Biochemist: What is the target, and where does the binder sit?

Structural biologist: It is a DUF86 domain-containing protein from a Planctomycetota bacterium, possibly just one domain of it. The site is mostly helical, with nonpolar patches among many charged side chains, especially arginines. All structures and binding changes here are computed, with no measurement to confirm them.

Biochemist: The target sequence is MNRALLAQKLAQIATCLEEMEPLLGTRLAEFRSTPGHFRLAERDVQLTVDSAVDVNNHLILEAGRQPPETYFDTFLALAQLGALSQALARKLARTTGLRNRIVHEYETVDLGVLHGALREFVRGYRQYIRAVRRRVGI

The starting 84-residue minibinder is QRRYLESVVRDIEALDFAFAIGFARSFLEDAEEDPSLTPAKLEILERVLEFVEREKAEGLFEEPDDERAYEALKEAVERLRRRL

The predicted pose of the binder on its target:
């Protein structure tokens, strides 16, 4: 198990969540009219999901299993391994759809959807960090 | 306009009920400022409410605040509906 790599990825996620925390208190009109706000949220959502999938794949491989082909299924695999509850895993798996919309060049995520998702996104990934740290002992 | 509505609904239906309620709150806050947009916004919010009700019926509400948030959303949608 590469504990240093896992700690680094979890710290990156924690930093992204800290950067998004001030955005939770903004109204949608301000968020929508402030590129610094919604660009930060877009970047930090993408980095959070991508870093979490890296952690998921590492834990799946350490358990002697083949990583699934999709980001979505990596969260469900962690629930099968007992690293996440089923409810948390399903909630976080659905954030991969949000991440995919952010990176798609021909469509953009609706800023109202992005803004409205931030509170539960931050809450869910804080729970993710705690669950993984507990599992790994870091 | 129709493509925007469909895209938003697709994004919302891909999320769980808690994310959908968060969207609806943000969306309602802005919608209260421009009454001329009420019919289009109501259509979106009714889709969100239907999705949340399905997730509730499936037993996915886990916290006491989930029920309060759902009831607040329901009341807010009804207020908007009456403005038509």
């Amino acid at each position: 198990m590469n504990r240093a790599l896992l700690a680094q990825k979890l710290a990156q996620i924690a930093t992204c969540l800290e950067e998004m925390e001030p955005l939770l208190g903004t109204r949608l009109a301000e968020f929508r009219s402030t590129p610094g706000h919604f660009r930060l949220a877009e970047r930090d959502v993408q980095l959070t999901v991508d870093s979490a999938v890296d952690v998921n794949n590492h834990l799946i491989l350490e358990a002697g299993r083949q990583p699934p082909e999709t980001y979505f299924d990596t969260f469900l695999a962690l629930a099968q391994l007992g690293a996440l509850s089923q409810a948390l895993a399903r909630k976080l798996a659905r954030t991969t759809g949000l991440r995919n919309r952010i990176v798609h060049e021909y469509e953009t995520v609706d800023l109202g959807v992005l803004h409205g998702a931030l509170r539960e996104f931050v809450r869910g990934y804080r729970q993710y960090i705690r669950a993984v740290r507990r599992r790994v002992g870091i | 306009q129709r493509r925007y509505l469909e895209s938003v609904v697709r994004d919302i239906e891909a999320l769980d009920f808690a994310f959908a309620i968060g969207f609806a709150r943000s969306f309602l806050e802005d919608a209260e400022e421009d009454p001329s947009l009420t019919p289009a916004k109501l259509e979106i919010l009714e889709r969100v409410l239907e999705f949340v009700e399905r997730e509730k019926a499936e037993g996915l509400f886990e916290e006491p605040d989930d029920e309060r948030a759902y009831e607040a959303l329901k009341e807010a949608v009804e207020r908007l509906r009456r403005r038509l």

What happens when binder Ile12 goes to Val?

Structural biologist: Ile12, in the first helix, grazes target Val113. Predicted affinity is essentially unchanged, so the template stays. Valine grazes the same residue, suggesting the lost carbon matters little here.

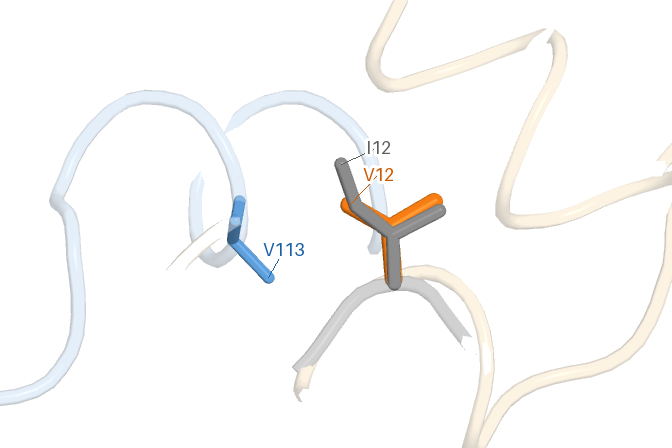
Ile12 to Val beside target Val113, with the old side chain gray, the new one orange and target residues blue. Only one of the repeated predictions is pictured each time, with dashes for its possible hydrogen bonds; a bond that most other predictions lack is treated as absent in the text.

Biochemist: And Ile12 to Leu, Leu15 to Phe and Glu55 to Arg?

Structural biologist: Ile12 lies by target Val113. The backbone of loop residue Leu15 hydrogen-bonds to target Arg94, which Glu55, in the third helix, brushes. Predicted affinity falls, and no reliable pose emerges. Arg55 might repel Arg94, but the mutations cannot be separated.

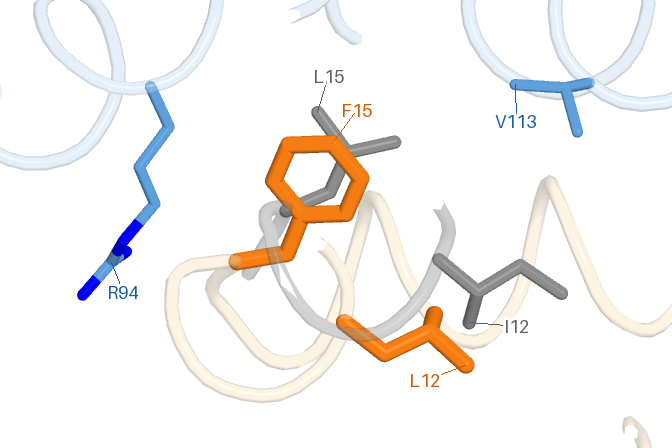
Leu15 to Phe and Ile12 to Leu, with target Arg94 and Val113.

Biochemist: Ser7 to Trp, Asp11 to Trp and Phe19 to Val?

Structural biologist: Ser7 skims target Arg101, and Asp11 forms a salt bridge with it. Phe19, in the second helix, nestles among target Lys91, Thr95, Ala117, Glu120 and Phe121. This mutant is less likely to bind, by the model, and its placement is uncertain. Valine may underfill that pocket, or the tryptophans may crowd Arg101.

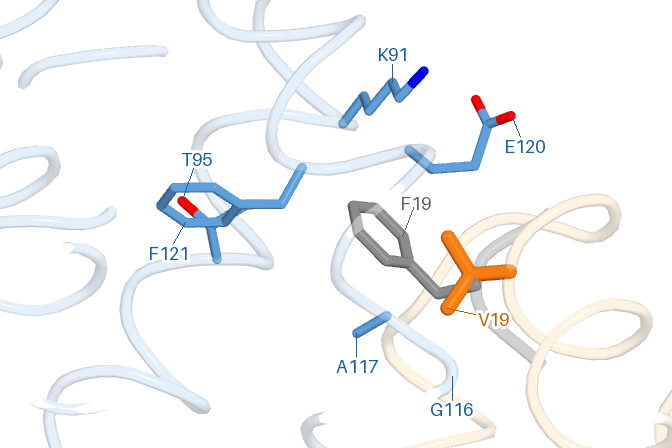
Phe19 to Val among target Lys91, Thr95, Ala117, Glu120 and Phe121.

Biochemist: What about Gln1 to Asp, Ala14 to Gly and Asp30 to Glu?

Structural biologist: Gln1 has no lasting contact, Ala14 grazes target Arg94, and Asp30 rests on target Leu28. Predicted affinity rises sharply, making this the template. Glu30 keeps Leu28 and adds a salt bridge to target Arg32, plausibly through its longer reach. Binder Asp16 also pairs with Arg94, so credit remains uncertain.

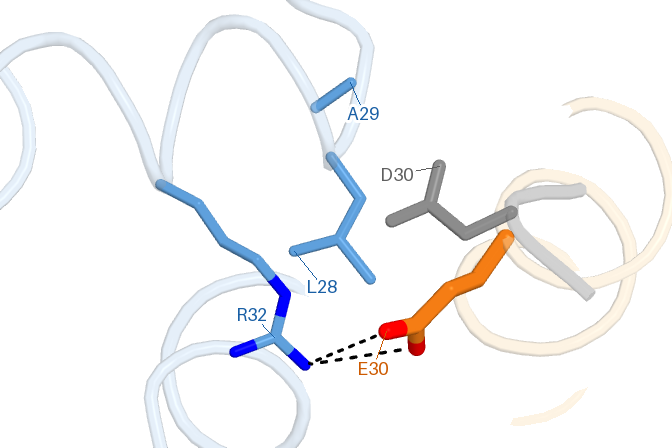
Asp30 to Glu near target Leu28 and Arg32.

Biochemist: Glu29 to Gln by itself?

Structural biologist: Binder Glu29 lies against target Arg27 and hydrogen-bonds to the backbone of target Leu28. The mutant is predicted to bind far more weakly. Glutamine keeps both contacts, though binder Asp16 loses its salt bridge. Removing a negative charge near Arg27 may cost something in this template.

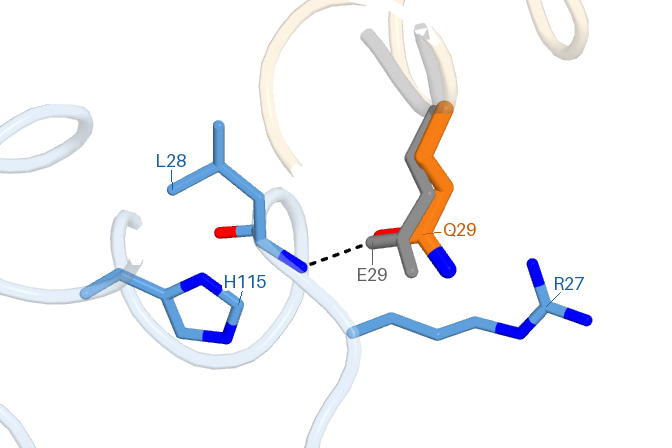
Glu29 to Gln beside target Arg27 and Leu28.

Biochemist: Val8 to Tyr, Asp11 to Glu and Glu63 to Phe?

Structural biologist: Val8 touches target Asp110, Asp11 meets target Arg101 and Val113, and loop residue Glu63 contacts target Ala87. The combination is expected to reduce affinity greatly. Without a dependable pose, crowding by the larger side chains is only a guess.

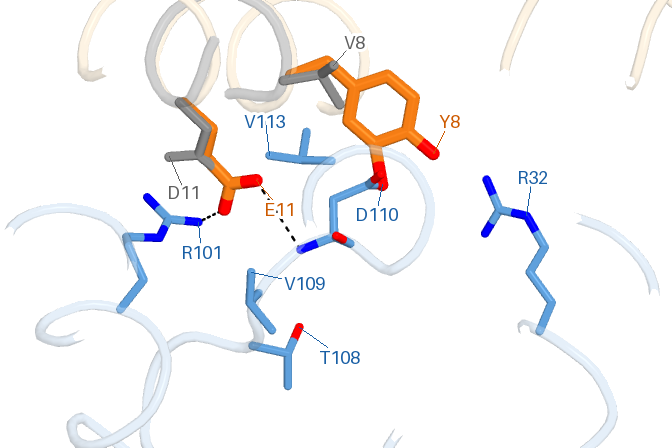
Asp11 to Glu and Val8 to Tyr, with target Arg101, Asp110 and Val113.

Biochemist: Asp11 to Gln, Phe27 to Glu and Glu29 to Gln?

Structural biologist: Asp11 pairs with target Arg101, binder Phe27 covers target Gly112, and Glu29 contacts target Arg27 and Leu28. This mutant is predicted to bind more tightly and becomes the template. Gln11 trades the salt bridge for a hydrogen bond to the backbone of target Asp110, while Glu27 approaches target Arg32. Since Gln29 alone was unfavorable, the other mutations probably compensate, perhaps with Glu27 restoring negative charge nearby.

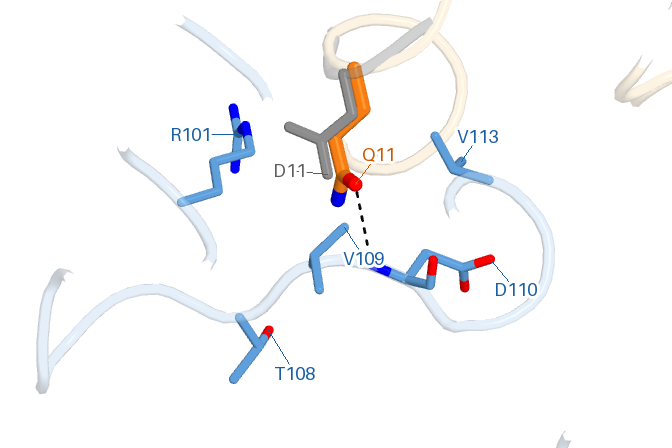
Asp11 to Gln among target Arg101, Asp110 and Val113.

Biochemist: Gln11 to Asn with Ala18 to Leu?

Structural biologist: Gln11 contacts target Arg101, Val113 and the Asp110 backbone, while Ala18 touches target Glu120. Predicted affinity falls steeply. Leu18 still meets Glu120, but Asn11 loses the backbone hydrogen bond, likely because it is too short. Leucine may share the blame.

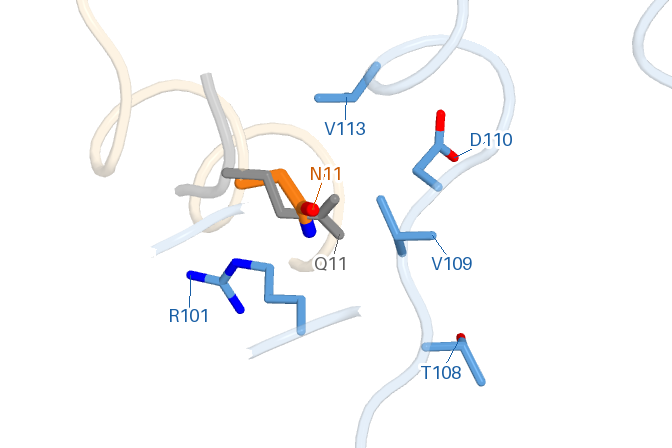
Gln11 to Asn near target Arg101, Asp110 and Val113.

Biochemist: How does Ile12 to Val fare on this template?

Structural biologist: Here Ile12 sits against target Val113. Predicted affinity rises, and the mutation is kept. Valine touches Val113 only lightly, while binder Gln11 gains contact with target Val109. The smaller neighbor may let glutamine settle in, which would explain why it was neutral beside Asp11.

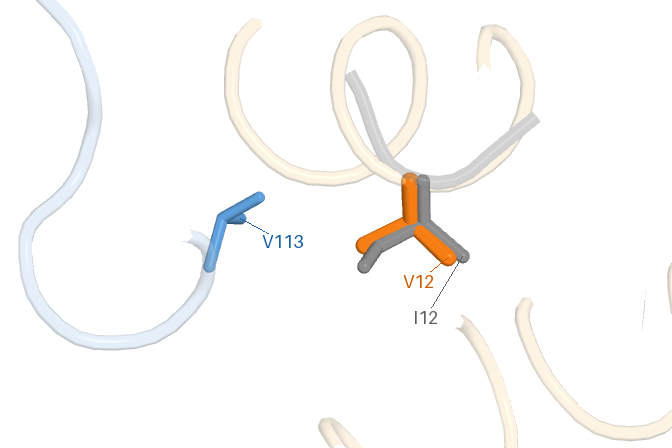
Ile12 to Val next to target Val113.

Biochemist: Arg10 to Tyr, Gln29 to Trp and Glu30 to Leu?

Structural biologist: Arg10 sits near the like-charged target Arg101, Gln29 skims target Arg27 and Leu28, and Glu30 touches Leu28 and pairs with target Arg32. The mutant is much less likely to bind, by the model. Tyr10, Trp29 and Leu30 lie against Arg101, Arg27 and Leu28 respectively, but the Arg32 salt bridge disappears. Nonpolar contact may be a poor substitute for it.

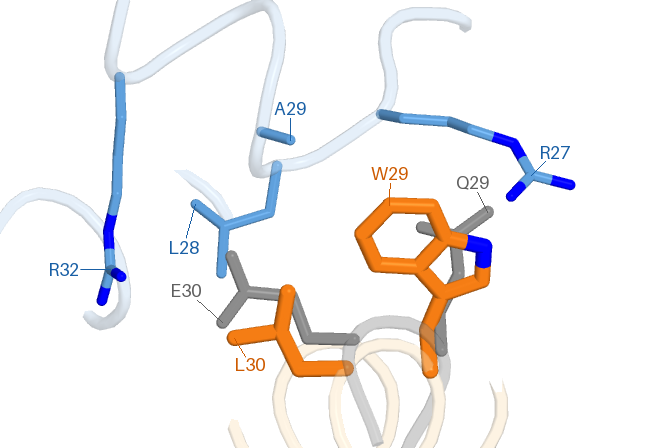
Glu30 to Leu and Gln29 to Trp, with target Arg27, Leu28 and Arg32.

Biochemist: Ser26 to Val and Glu63 to Lys?

Structural biologist: Ser26 hydrogen-bonds to target His115, and Glu63 now pairs with target Arg123. Predicted affinity holds about level, so the template stands. Val26 leans on target Leu28 and His115, possibly offsetting the repulsion between Lys63 and Arg123.

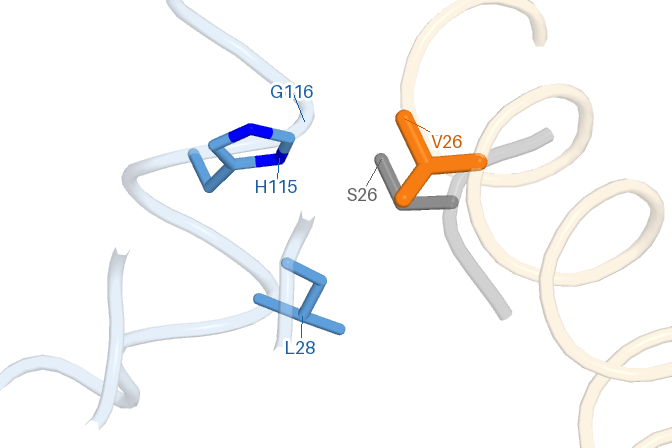
Ser26 to Val beside target Leu28 and His115.

Biochemist: Gln11 to Glu, Leu15 to Ile and Glu27 to Val?

Structural biologist: Gln11 now hydrogen-bonds to the backbones of target Thr108 and Asp110. Leu15 holds target Arg94, and Glu27 brushes target Leu28 and Arg32. Predicted affinity drops heavily, with no trustworthy pose. One possible cause is that glutamate cannot donate hydrogen bonds as glutamine does.

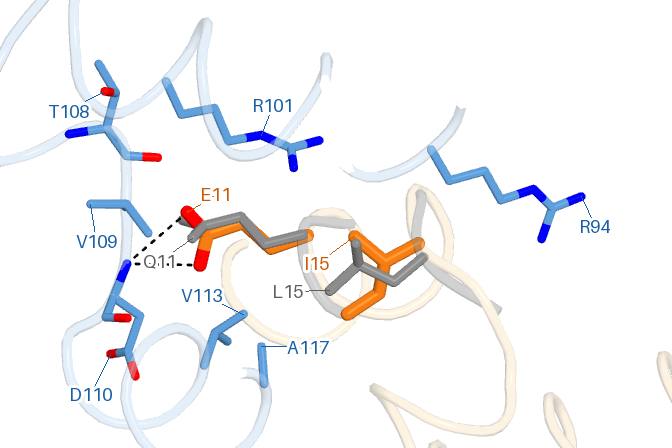
Gln11 to Glu and Leu15 to Ile, with target Arg94, Thr108 and Asp110.

Biochemist: Gln11 to Ser, Val12 to Ile and Ala18 to Pro?

Structural biologist: Gln11 grips the target's Thr108 to Asp110 loop, Val12 grazes target Val113, and Ala18 meets target Glu120. Much weaker binding is predicted, and the pose is unresolved. Serine may fall short, proline may distort the second helix, and Ile12 undoes an earlier gain.

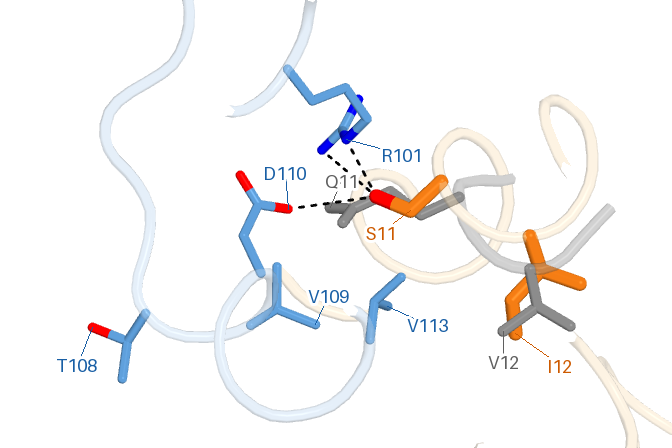
Gln11 to Ser and Val12 to Ile, with target Thr108, Asp110 and Val113.

Biochemist: Glu13 to Asn, Phe19 to Arg and Glu33 to Ile?

Structural biologist: Glu13 skims target Arg94, Phe19 fills its pocket, and Glu33 pairs with target Arg27. These are expected to reduce affinity severely, and no convincing complex forms. Arginine probably suits the pocket poorly, though acids facing target arginines are lost too.

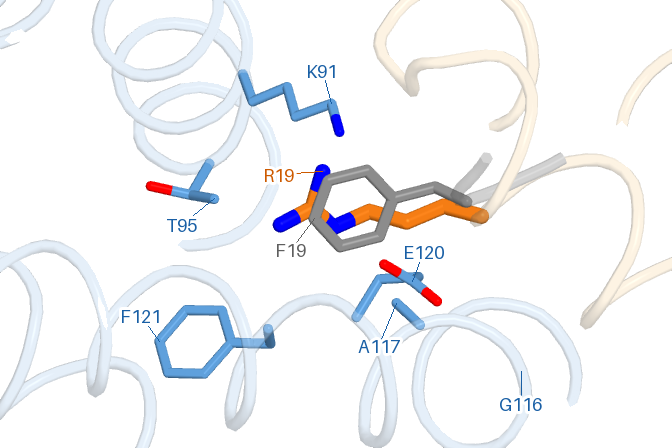
Phe19 to Arg among target Lys91, Thr95, Ala117, Glu120 and Phe121.

Biochemist: Arg10 to Leu, Gln11 to Asn and Ala18 to Tyr?

Structural biologist: Arg10 neighbors target Arg101, Gln11 holds the target loop, and Ala18 touches target Glu120. Binding becomes far less likely, by the model, with no settled pose. Asn11 again accompanies a bulky residue 18, so either could be responsible, as could Leu10.

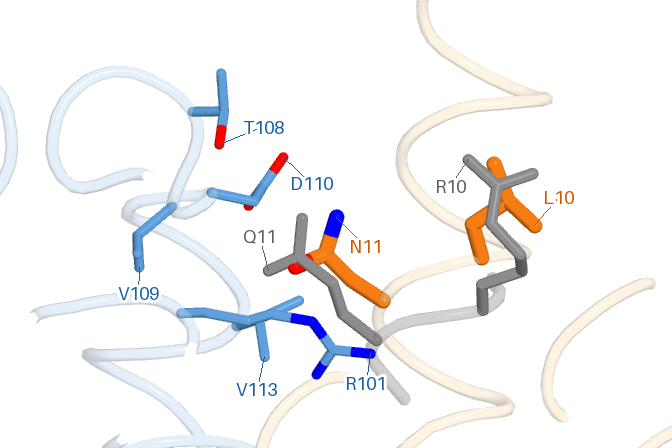
Gln11 to Asn and Arg10 to Leu, near target Arg101 and Asp110.

Biochemist: Gln11 to Lys, Phe23 to Asn and Glu62 to Trp?

Structural biologist: Gln11 lies between target Arg101 and the loop, Phe23 covers target Gly112 and Val113, and Glu62 grazes target Ala87. Predicted affinity plunges, leaving the placement unclear. Lysine could repel Arg101, and asparagine would cover the nonpolar patch poorly.

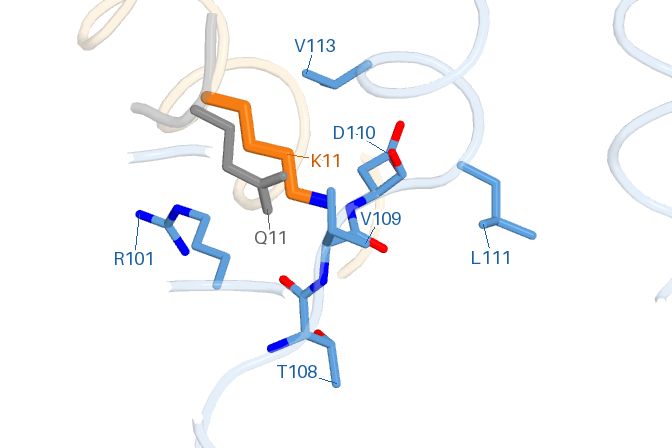
Gln11 to Lys, laid onto the template's pose, near target Arg101 and Asp110.

Biochemist: Leu5 to Val and Lys56 to Arg?

Structural biologist: Neither Leu5, in the first helix, nor Lys56, in the third, touches the target consistently. The pair is expected to enhance affinity and is carried forward. The replacements make no lasting contact either, so the interface does not explain the gain.

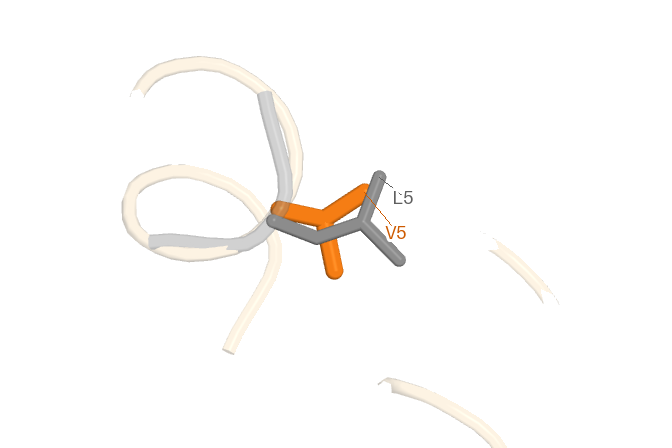
Leu5 to Val, with no target residue close enough to draw.

Biochemist: Which design comes out best overall?

Structural biologist: That one, predicted to bind far more tightly than the start, with a confidently modelled interface. It carries Asp1, Val5, Gln11, Val12, Gly14, Glu27, Gln29, Glu30 and Arg56.

Its sequence is DRRYVESVVRQVEGLDFAFAIGFARSELQEAEEDPSLTPAKLEILERVLEFVERERAEGLFEEPDDERAYEALKEAVERLRRRL

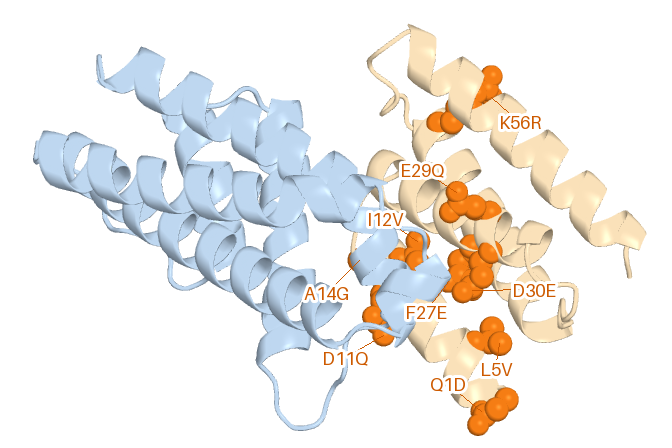
The final complex, target pale blue and binder pale orange, with side chains that differ from the start as orange spheres.

Biochemist: So what does this target want from a binder?

Structural biologist: The predictions favor Gln11, whose long, neutral side chain reaches the backbone of the target's Thr108 to Asp110 loop, with the small Val12 beside it. They favor aromatic Phe19 in the pocket by target Phe121, and Phe23 over target Gly112 and Val113. Around these, glutamates answer the target's arginines: Glu27 and Glu30 for Arg32, Glu33 for Arg27, Glu55 for Arg94 and Glu63 for Arg123.

They disfavor shortening or charging Gln11, replacing either phenylalanine, putting bulk or proline at binder position 18, and removing acids near target Arg27 and Arg32 without compensation. Most of those warnings rest on combined mutations, so individual blame is tentative.